A methionine at the very tip of the chain marked the binding site on the LpdD-like chaperone-like domain-containing protein from Turicibacter. It led into a strand that lay near the protein's last helix, and a nanobody was designed against this surface. All structures were computed rather than measured, as was every judgement of how an edit affected binding.

Target sequence: MMQLSKLFHQHTISVKIQEIGNDLNICIFGGDEPHIGAVALGIPITLPHDPLTQTSSVSLMTVPGHKEDEFALRVARQLAKQLNKVIVVSCGIHIQDIKKEEIFQLSELLDDIINELLSVLA

Starting nanobody, numbered sequentially along the chain: QVQLVESGGGSVQAGGSLRLSCAASGKISDIGLYGWFRQAPGKEREGVAALYPYSGSTYYADSVKGRFTVSLDNAKNTVYLQMNSLKPEDTALYYCAATNFEFDVPLKAKHYTYWGQGTQVTVSA

The two are predicted to dock like this:
């Protein structure tokens, strides 16, 4: 198991990664009242007509009234594609009264987290 | 990015002590794990000790438990390896390493992103 923690304003965003054989079970959480808002399953796919090109198929389940779906989807898609692994992502980030510019900054932080994960897991 | 610079290596007789230092600079606030590794001539690099900066927890290879102690001085951003009761088998090039991730198995070199240049430790019989 591995873990990464990032400071986002006054909140800690945590990522816990559990290996299940070759595959990854990932939990991303933080903020003031964290609870699961989305779960994504990423499955790597090699295209039949181009066996050197790898992409991914992602299934998304959301909890009504939560906004983590785009984050879970993005992480699962990118990691499944780039690592050629089955990836499950559970995401629960809640920041009360979050502003639009803060949502954008959080999205940039998640991209940084994806890149850090790729650098250590690839 | 993080830079690591080791010092404190040298020659000592068996039974002696040395303290290695690793000065860390750059974006060190994100480091989740420091590690000490060593490589003897003709052997694979092996993990020696690790320290988790957030909790202060430490981990040691079986071959050095009770003899080596890893510590961190936060004010100086310096990781130390105190090596006591040295044996000729401890002769190696010693490396400081760091990563932003906390690993539950902390002595795997492939998990570390940042590496020092190494400092030589030689223990004579």
């Amino acid at each position: 198991m591995m873990q990464l923690s990032k400071l986002f304003h006054q909140h800690t965003i945590s990522v816990k990664i559990q290996e299940i054989g070759n595959d990854l079970n990932i939990c991303i959480f933080g903020g003031d009242e964290p609870h699961i808002g989305a779960v994504a399953l990423g499955i790597p796919i090699t295209l039949p007509h181009d066996p050197l090109t790898q992409t991914s198929s992602v299934s998304l389940m959301t909890v009504p009234g939560h906004k983590e779906d785009e984050f879970a989807l993005r992480v699962a898609r990118q990691l499944a594609k780039q690592l050629n692994k089955v990836i499950v992502v559970s995401c629960g980030i809640h920041i009360q009264d979050i502003k639009k510019e803060e949502i954008f900054q959080l999205s940039e932080l998640l991209d940084d987290i994806i890149n850090e994960l790729l650098s250590v897991l690839a | 990015q993080v830079q690591l610079v080791e010092s404190g290596g040298g020659s000592v007789q068996a039974g002696g002590s040395l303290r290695l230092s690793c000065a860390a600079s750059g974006k060190i606030s994100d480091i989740g794990l420091y590690g000490w590794f060593r490589q003897a001539p003709g052997k694979e690099r092996e993990g020696v000790a690790a320290l988790y900066p957030y909790s202060g927890s430490t981990y040691y290879a079986d071959s050095v438990k009770g003899r080596f102690t890893v510590s961190l001085d936060n004010a100086k951003n310096t990781v130390y390896l105190q090596m006591n009761s040295l044996k000729p088998e401890d002769t190696a090039l010693y490396y400081c390493a760091a990563t932003n991730f906390e690993f539950d198995v902390p002595l795997k070199a492939k998990h570390y992103t940042y590496w020092g240049q190494g400092t030589q430790v030689t223990v004579s019989a």

The nanobody initially relied on its CDR3 loop. Its Phe101 nestled among target Met2, Leu4, Glu116, Leu117 and Val120, and its Phe103 rested against Met2. Binder Glu102 and Asp104 made backbone hydrogen bonds with target Gln3 and Met1, respectively, while Asn100 hydrogen-bonded to target Glu116. In CDR1, Asp30 formed a salt bridge with target Lys6.

## Variant 1: The rim

Changing binder Tyr54 to Arg, His111 to Tyr and Thr113 to Asn increased predicted affinity. None of the old residues had a steady contact, whereas Arg54 in CDR2 now grazed target Ser5, and Tyr111 and Asn113 in CDR3 grazed Val120 and Ser119, respectively. No single edit could be credited, and all three entered the running best.

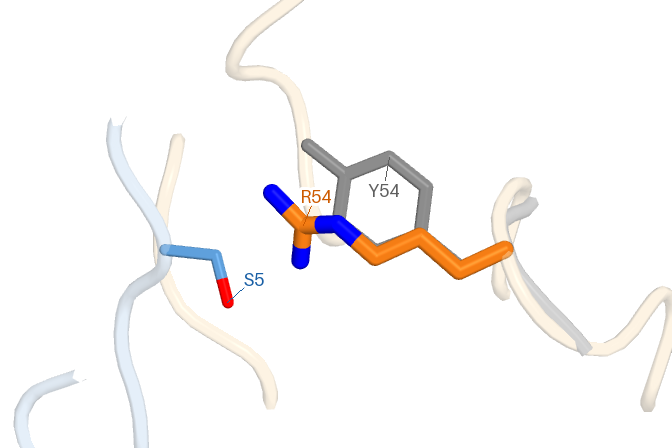
Tyr54 to Arg beside target Ser5, with the old side chain gray, the new one orange and the target blue. Dashes in these pictures mark polar contacts in a single prediction; the description keeps to bonds found in a majority of the models.

## Variant 2: Positions 54, 100 and 111

With Arg54 to Phe, Asn100 to Asp and Tyr111 to His, the modelled interaction got weaker. Phe54 leaned on target Ser5, but His111 lost touch with Val120, and binder Glu102 lost a hydrogen bond to Gln3. Asp100 gained a salt bridge to target Lys6 while placing a negative charge beside Glu116, a repulsion that may have contributed.

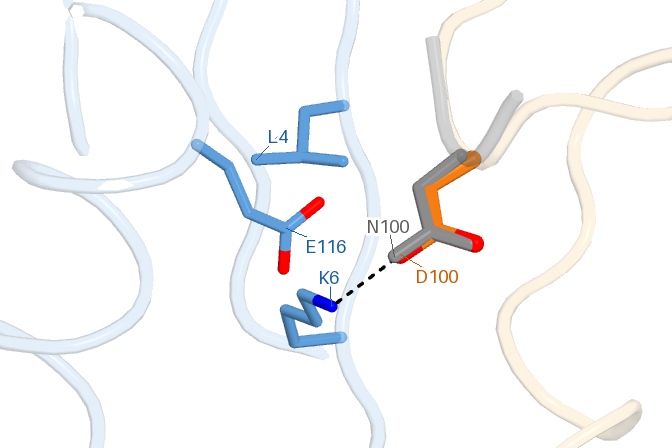
Asn100 to Asp near target Leu4, Lys6 and Glu116.

## Variant 3: Three charged residues

Arg54 to His, Glu102 to Tyr and Asp104 to Leu sharply decreased predicted affinity. The nanobody could no longer be placed reliably, so its new contacts were unknown. The two acids had hydrogen-bonded to target Gln3 and Met1, and less polar replacements plausibly disturbed that arrangement.

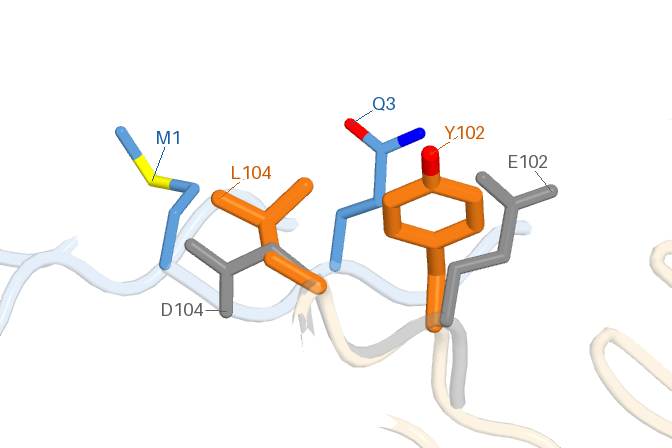
Glu102 to Tyr and Asp104 to Leu, overlaid on the earlier pose beside target Met1 and Gln3.

## Variant 4: The middle of CDR3

Together, Phe101 to Asn, Phe103 to Leu and Asp104 to Gly were expected to hurt greatly. No trustworthy complex emerged. A small polar asparagine seemed a poor match for the hydrophobic patch around target Leu4 and Val120, although its effect could not be separated from the others.

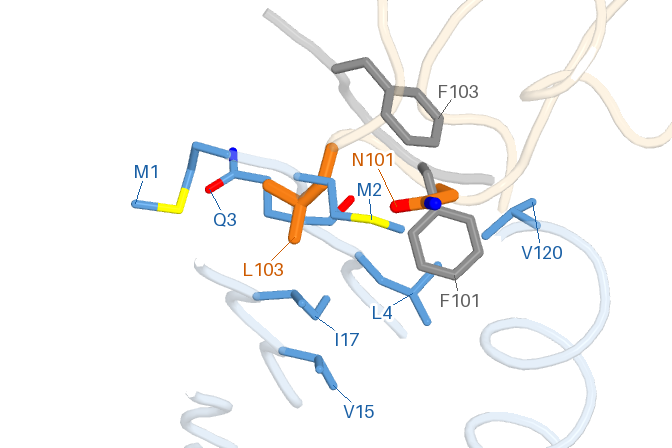
Phe101 to Asn and Phe103 to Leu, overlaid on the earlier pose near target Met2, Leu4, Ile17 and Val120.

## Variant 5: A shorter acid

Glu102 to Asp alone weakened the modelled interaction. The backbone pairing with target Gln3 survived, but the additional hydrogen bond disappeared, suggesting that aspartate was too short to make it. Binder Tyr111 also took over from Phe103 against target Val120.

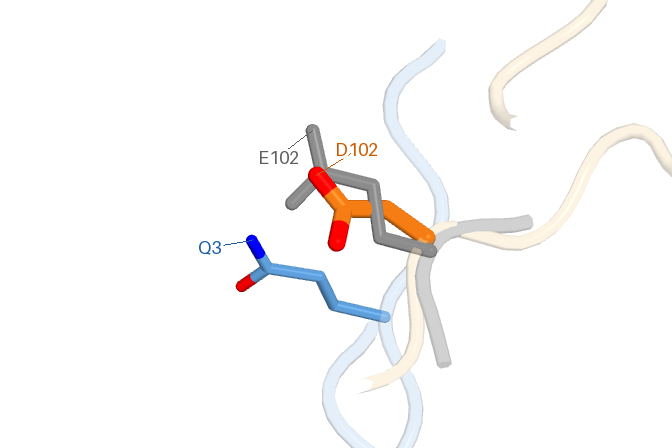
Glu102 to Asp beside target Gln3.

## Variant 6: Positions 101 and 102

Predicted affinity decreased with Phe101 to Leu and Glu102 to Lys. Leucine reached only target Leu4 and Val120, giving up Met2, Glu116 and Leu117. Lysine kept the backbone pairing with Gln3 but lacked the extra hydrogen bond. Among other shifts, binder Tyr111 found target Met2 and Glu19, apparently without compensating.

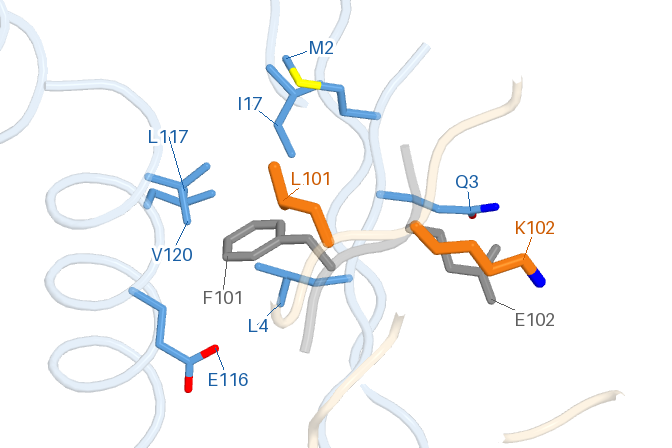
Phe101 to Leu and Glu102 to Lys among target Met2, Gln3, Leu4 and Val120.

## Variant 7: Positions 100 and 104

Asn100 to Gly and Asp104 to Ser made the modelled interaction much weaker, and the binding geometry became uncertain. The original residues had hydrogen-bonded to target Glu116 and Met1, so trimming both may have loosened the loop on either side of binder Phe101.

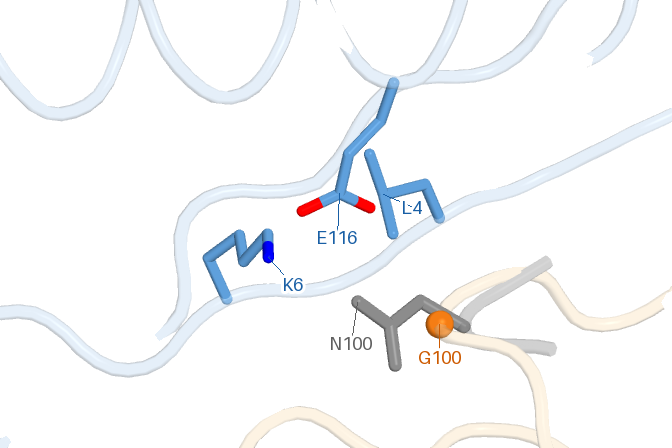
Asn100 to Gly near target Leu4, Lys6 and Glu116.

## Variant 8: Positions 100, 101 and 111

The combination of Asn100 to Asp, Phe101 to Leu and Tyr111 to Phe was expected to hurt. Its placement was too doubtful for contacts to be read. Repulsion from target Glu116 and reduced hydrophobic coverage, suggested by variants 2 and 6, were possible causes.

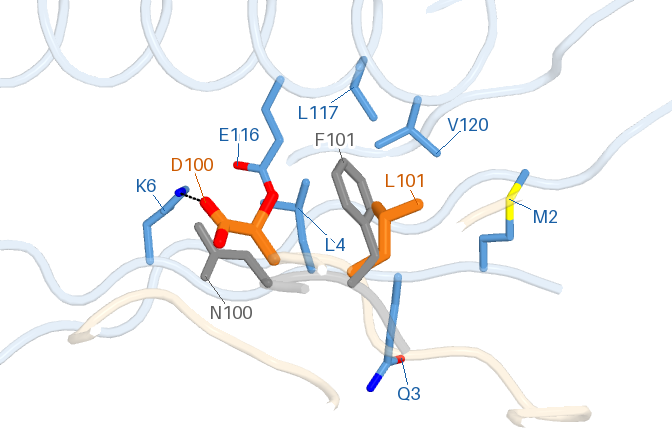
Phe101 to Leu and Asn100 to Asp near target Leu4, Lys6, Glu116 and Val120.

## Variant 9: Threonine at 103

Phe103 to Thr greatly increased predicted affinity and was carried into the running best. The ring had lain against target Met2 and Val120, whereas threonine hydrogen-bonded to the backbone of Met1. Binder Phe101 now also reached target Ile17, and binder Lys110 formed a salt bridge with Glu19. Removing bulk probably let the loop settle more closely, even though binder Asp30 stopped resting against Lys6 and approached the like-charged Glu116.

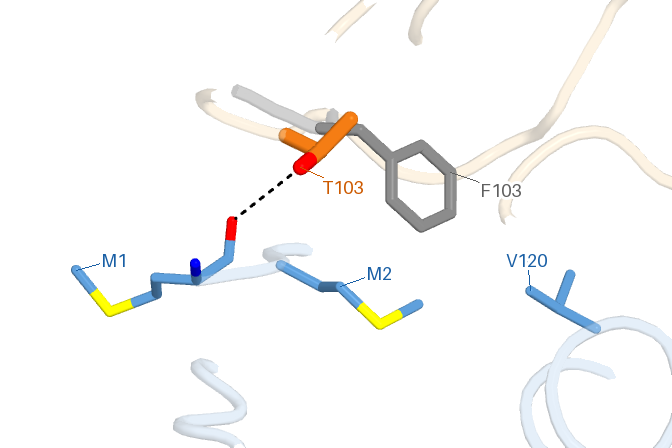
Phe103 to Thr beside target Met1, Met2 and Val120.

## Variant 10: Positions 99 to 101

After Thr99 to Ile, Asn100 to Gln and Phe101 to Tyr, predicted affinity fell steeply. No dependable pose was found. All three side chains grew, possibly crowding the target helix, and the tyrosine may have pushed a polar hydroxyl into hydrophobic surroundings.

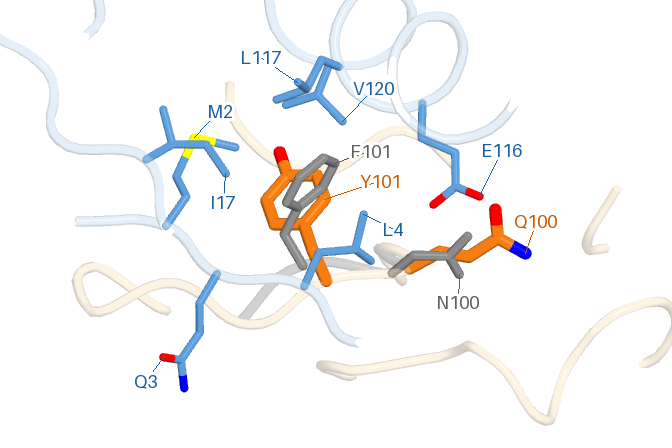
Phe101 to Tyr and Asn100 to Gln, overlaid on the earlier pose near target Leu4, Ile17, Glu116 and Leu117.

## Variant 11: Histidine at 102

Glu102 to His left the modelled interaction far weaker. Like aspartate and lysine before it, histidine preserved the backbone pairing with target Gln3 but lost the additional hydrogen bond. Glutamate's combination of reach and hydrogen-bond acceptors seemed to matter.

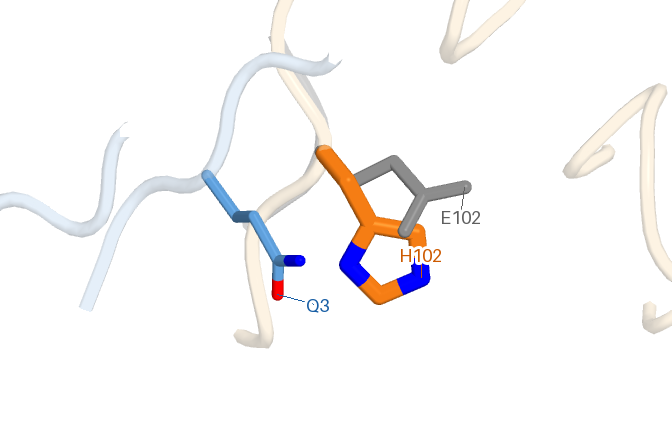
Glu102 to His beside target Gln3.

## Variant 12: Phenylalanine at 111

On its own, Tyr111 to Phe was expected to hurt severely. In the running best, the tyrosine by now lay against target Met2 and Glu19 and hydrogen-bonded to the latter. Phenylalanine, lacking the hydroxyl, contacted Met2 and Val120 instead, which pointed to the Glu19 bond as the important loss.

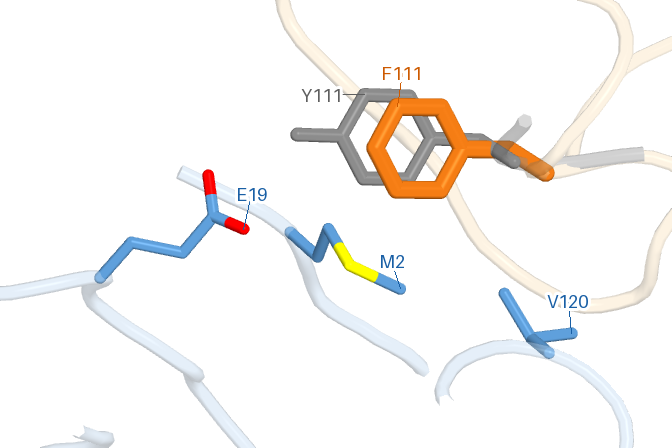
Tyr111 to Phe among target Met2, Glu19 and Val120.

## Variant 13: Glycine at 110

Lys110 to Gly caused a large decrease in predicted affinity. The salt bridge with target Glu19 vanished, leaving only a faint contact with Val120, and binder Tyr111 no longer rested against Glu19. The lysine probably both supplied charge and helped position its neighbour.

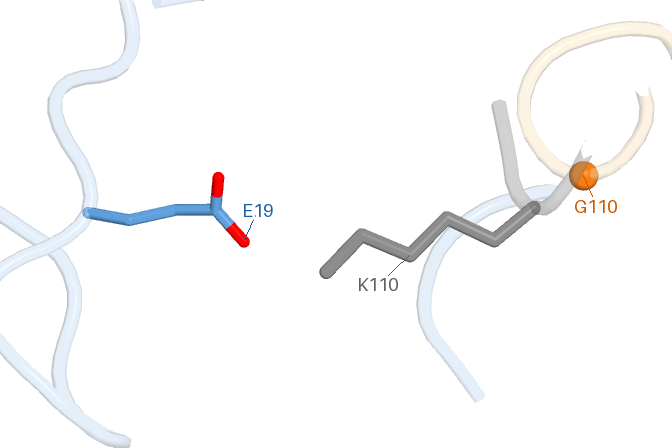
Lys110 to Gly beside target Glu19.

## Variant 14: Glutamine at 54

Arg54 to Gln left predicted affinity essentially unchanged. The glancing contact with target Ser5 disappeared, so it had probably contributed little. The running best retained arginine.

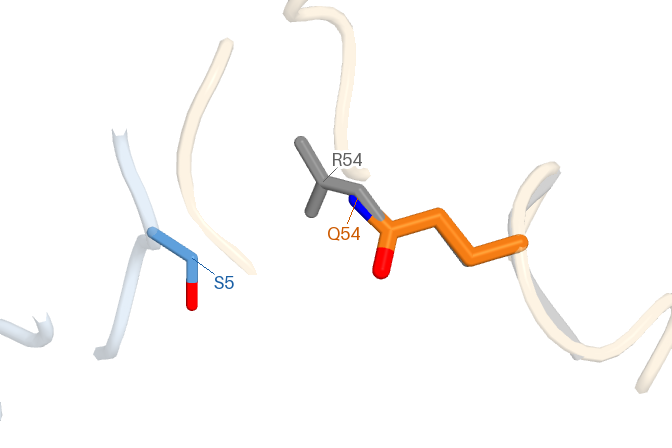
Arg54 to Gln near target Ser5.

## Variant 15: Positions 28 and 105

With Ile28 to Thr in CDR1 and Val105 to Gly in CDR3, the modelled interaction got stronger, and both edits joined the running best. Neither position steadily touched the target before or after, so contacts did not explain the gain.

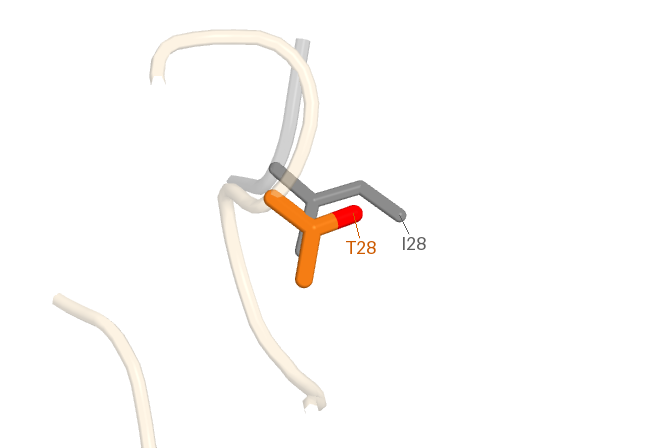
Ile28 to Thr, with no target residue close enough to be drawn.

## Variant 16: Glutamate at 111

Tyr111 to Glu markedly decreased predicted affinity and left the pose unresolved. The edit removed the ring that had covered target Met2 and probably brought a repelling charge toward Glu19.

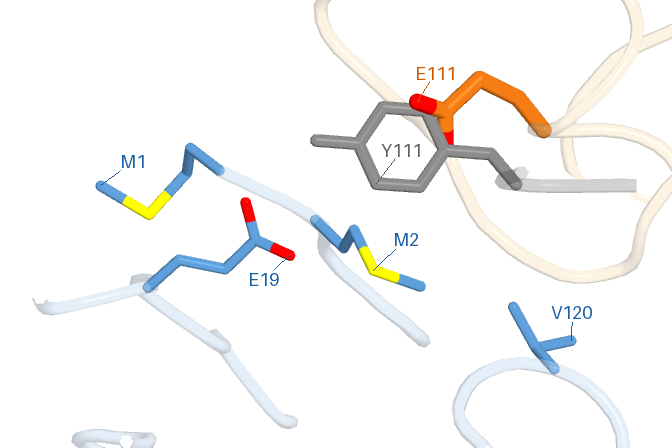
Tyr111 to Glu near target Met1, Met2, Glu19 and Val120.

## Variant 17: Positions 104, 111 and 113

Asp104 to Asn, Tyr111 to Phe and Asn113 to Thr greatly weakened the modelled interaction. These positions lost their hydrogen bonds to target Met1, Glu19 and Ser119, respectively, and the salt bridge from binder Lys110 also broke. Tyr111 to Phe had already been costly alone, so the share of the other edits remained unclear.

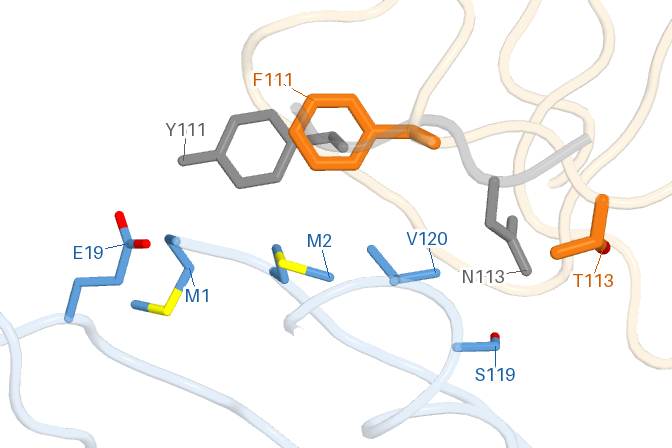
Tyr111 to Phe and Asn113 to Thr near target Met2, Glu19, Ser119 and Val120.

## What the predictions favored

Variant 15 was the overall best, with far higher predicted affinity than the start. It carried Ile28 to Thr, Tyr54 to Arg, Phe103 to Thr, Val105 to Gly, His111 to Tyr and Thr113 to Asn.

Final nanobody: QVQLVESGGGSVQAGGSLRLSCAASGKTSDIGLYGWFRQAPGKEREGVAALYPRSGSTYYADSVKGRFTVSLDNAKNTVYLQMNSLKPEDTALYYCAATNFETDGPLKAKYYNYWGQGTQVTVSA

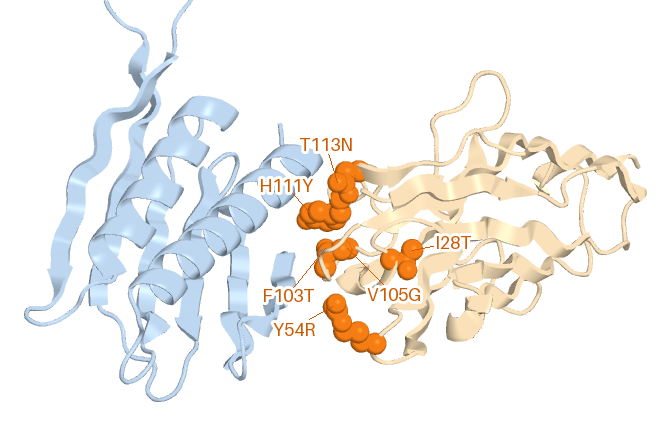
The final complex, with the target pale blue, the binder pale orange and side chains that differ from the start as orange spheres.

The predictions favored a CDR3 with a hydrophobic centre surrounded by polar partners. Binder Phe101 filled the patch formed by target Met2, Leu4, Ile17, Leu117 and Val120. Around it, the neutral amide of Asn100 suited target Glu116, the long acid Glu102 reached Gln3, and Asp104 held Met1, although positions 100, 101 and 104 were only ever edited alongside others. Target Glu19 was best served by both the positive charge of binder Lys110 and the hydroxyl-bearing ring of Tyr111, while Asn113 added a hydrogen bond to target Ser119.

At binder position 103, small polar threonine was preferred to a bulky ring. The predictions argued against replacing Phe101 or Glu102, placing acids beside target Glu116 or Glu19, and removing either of Glu19's partners.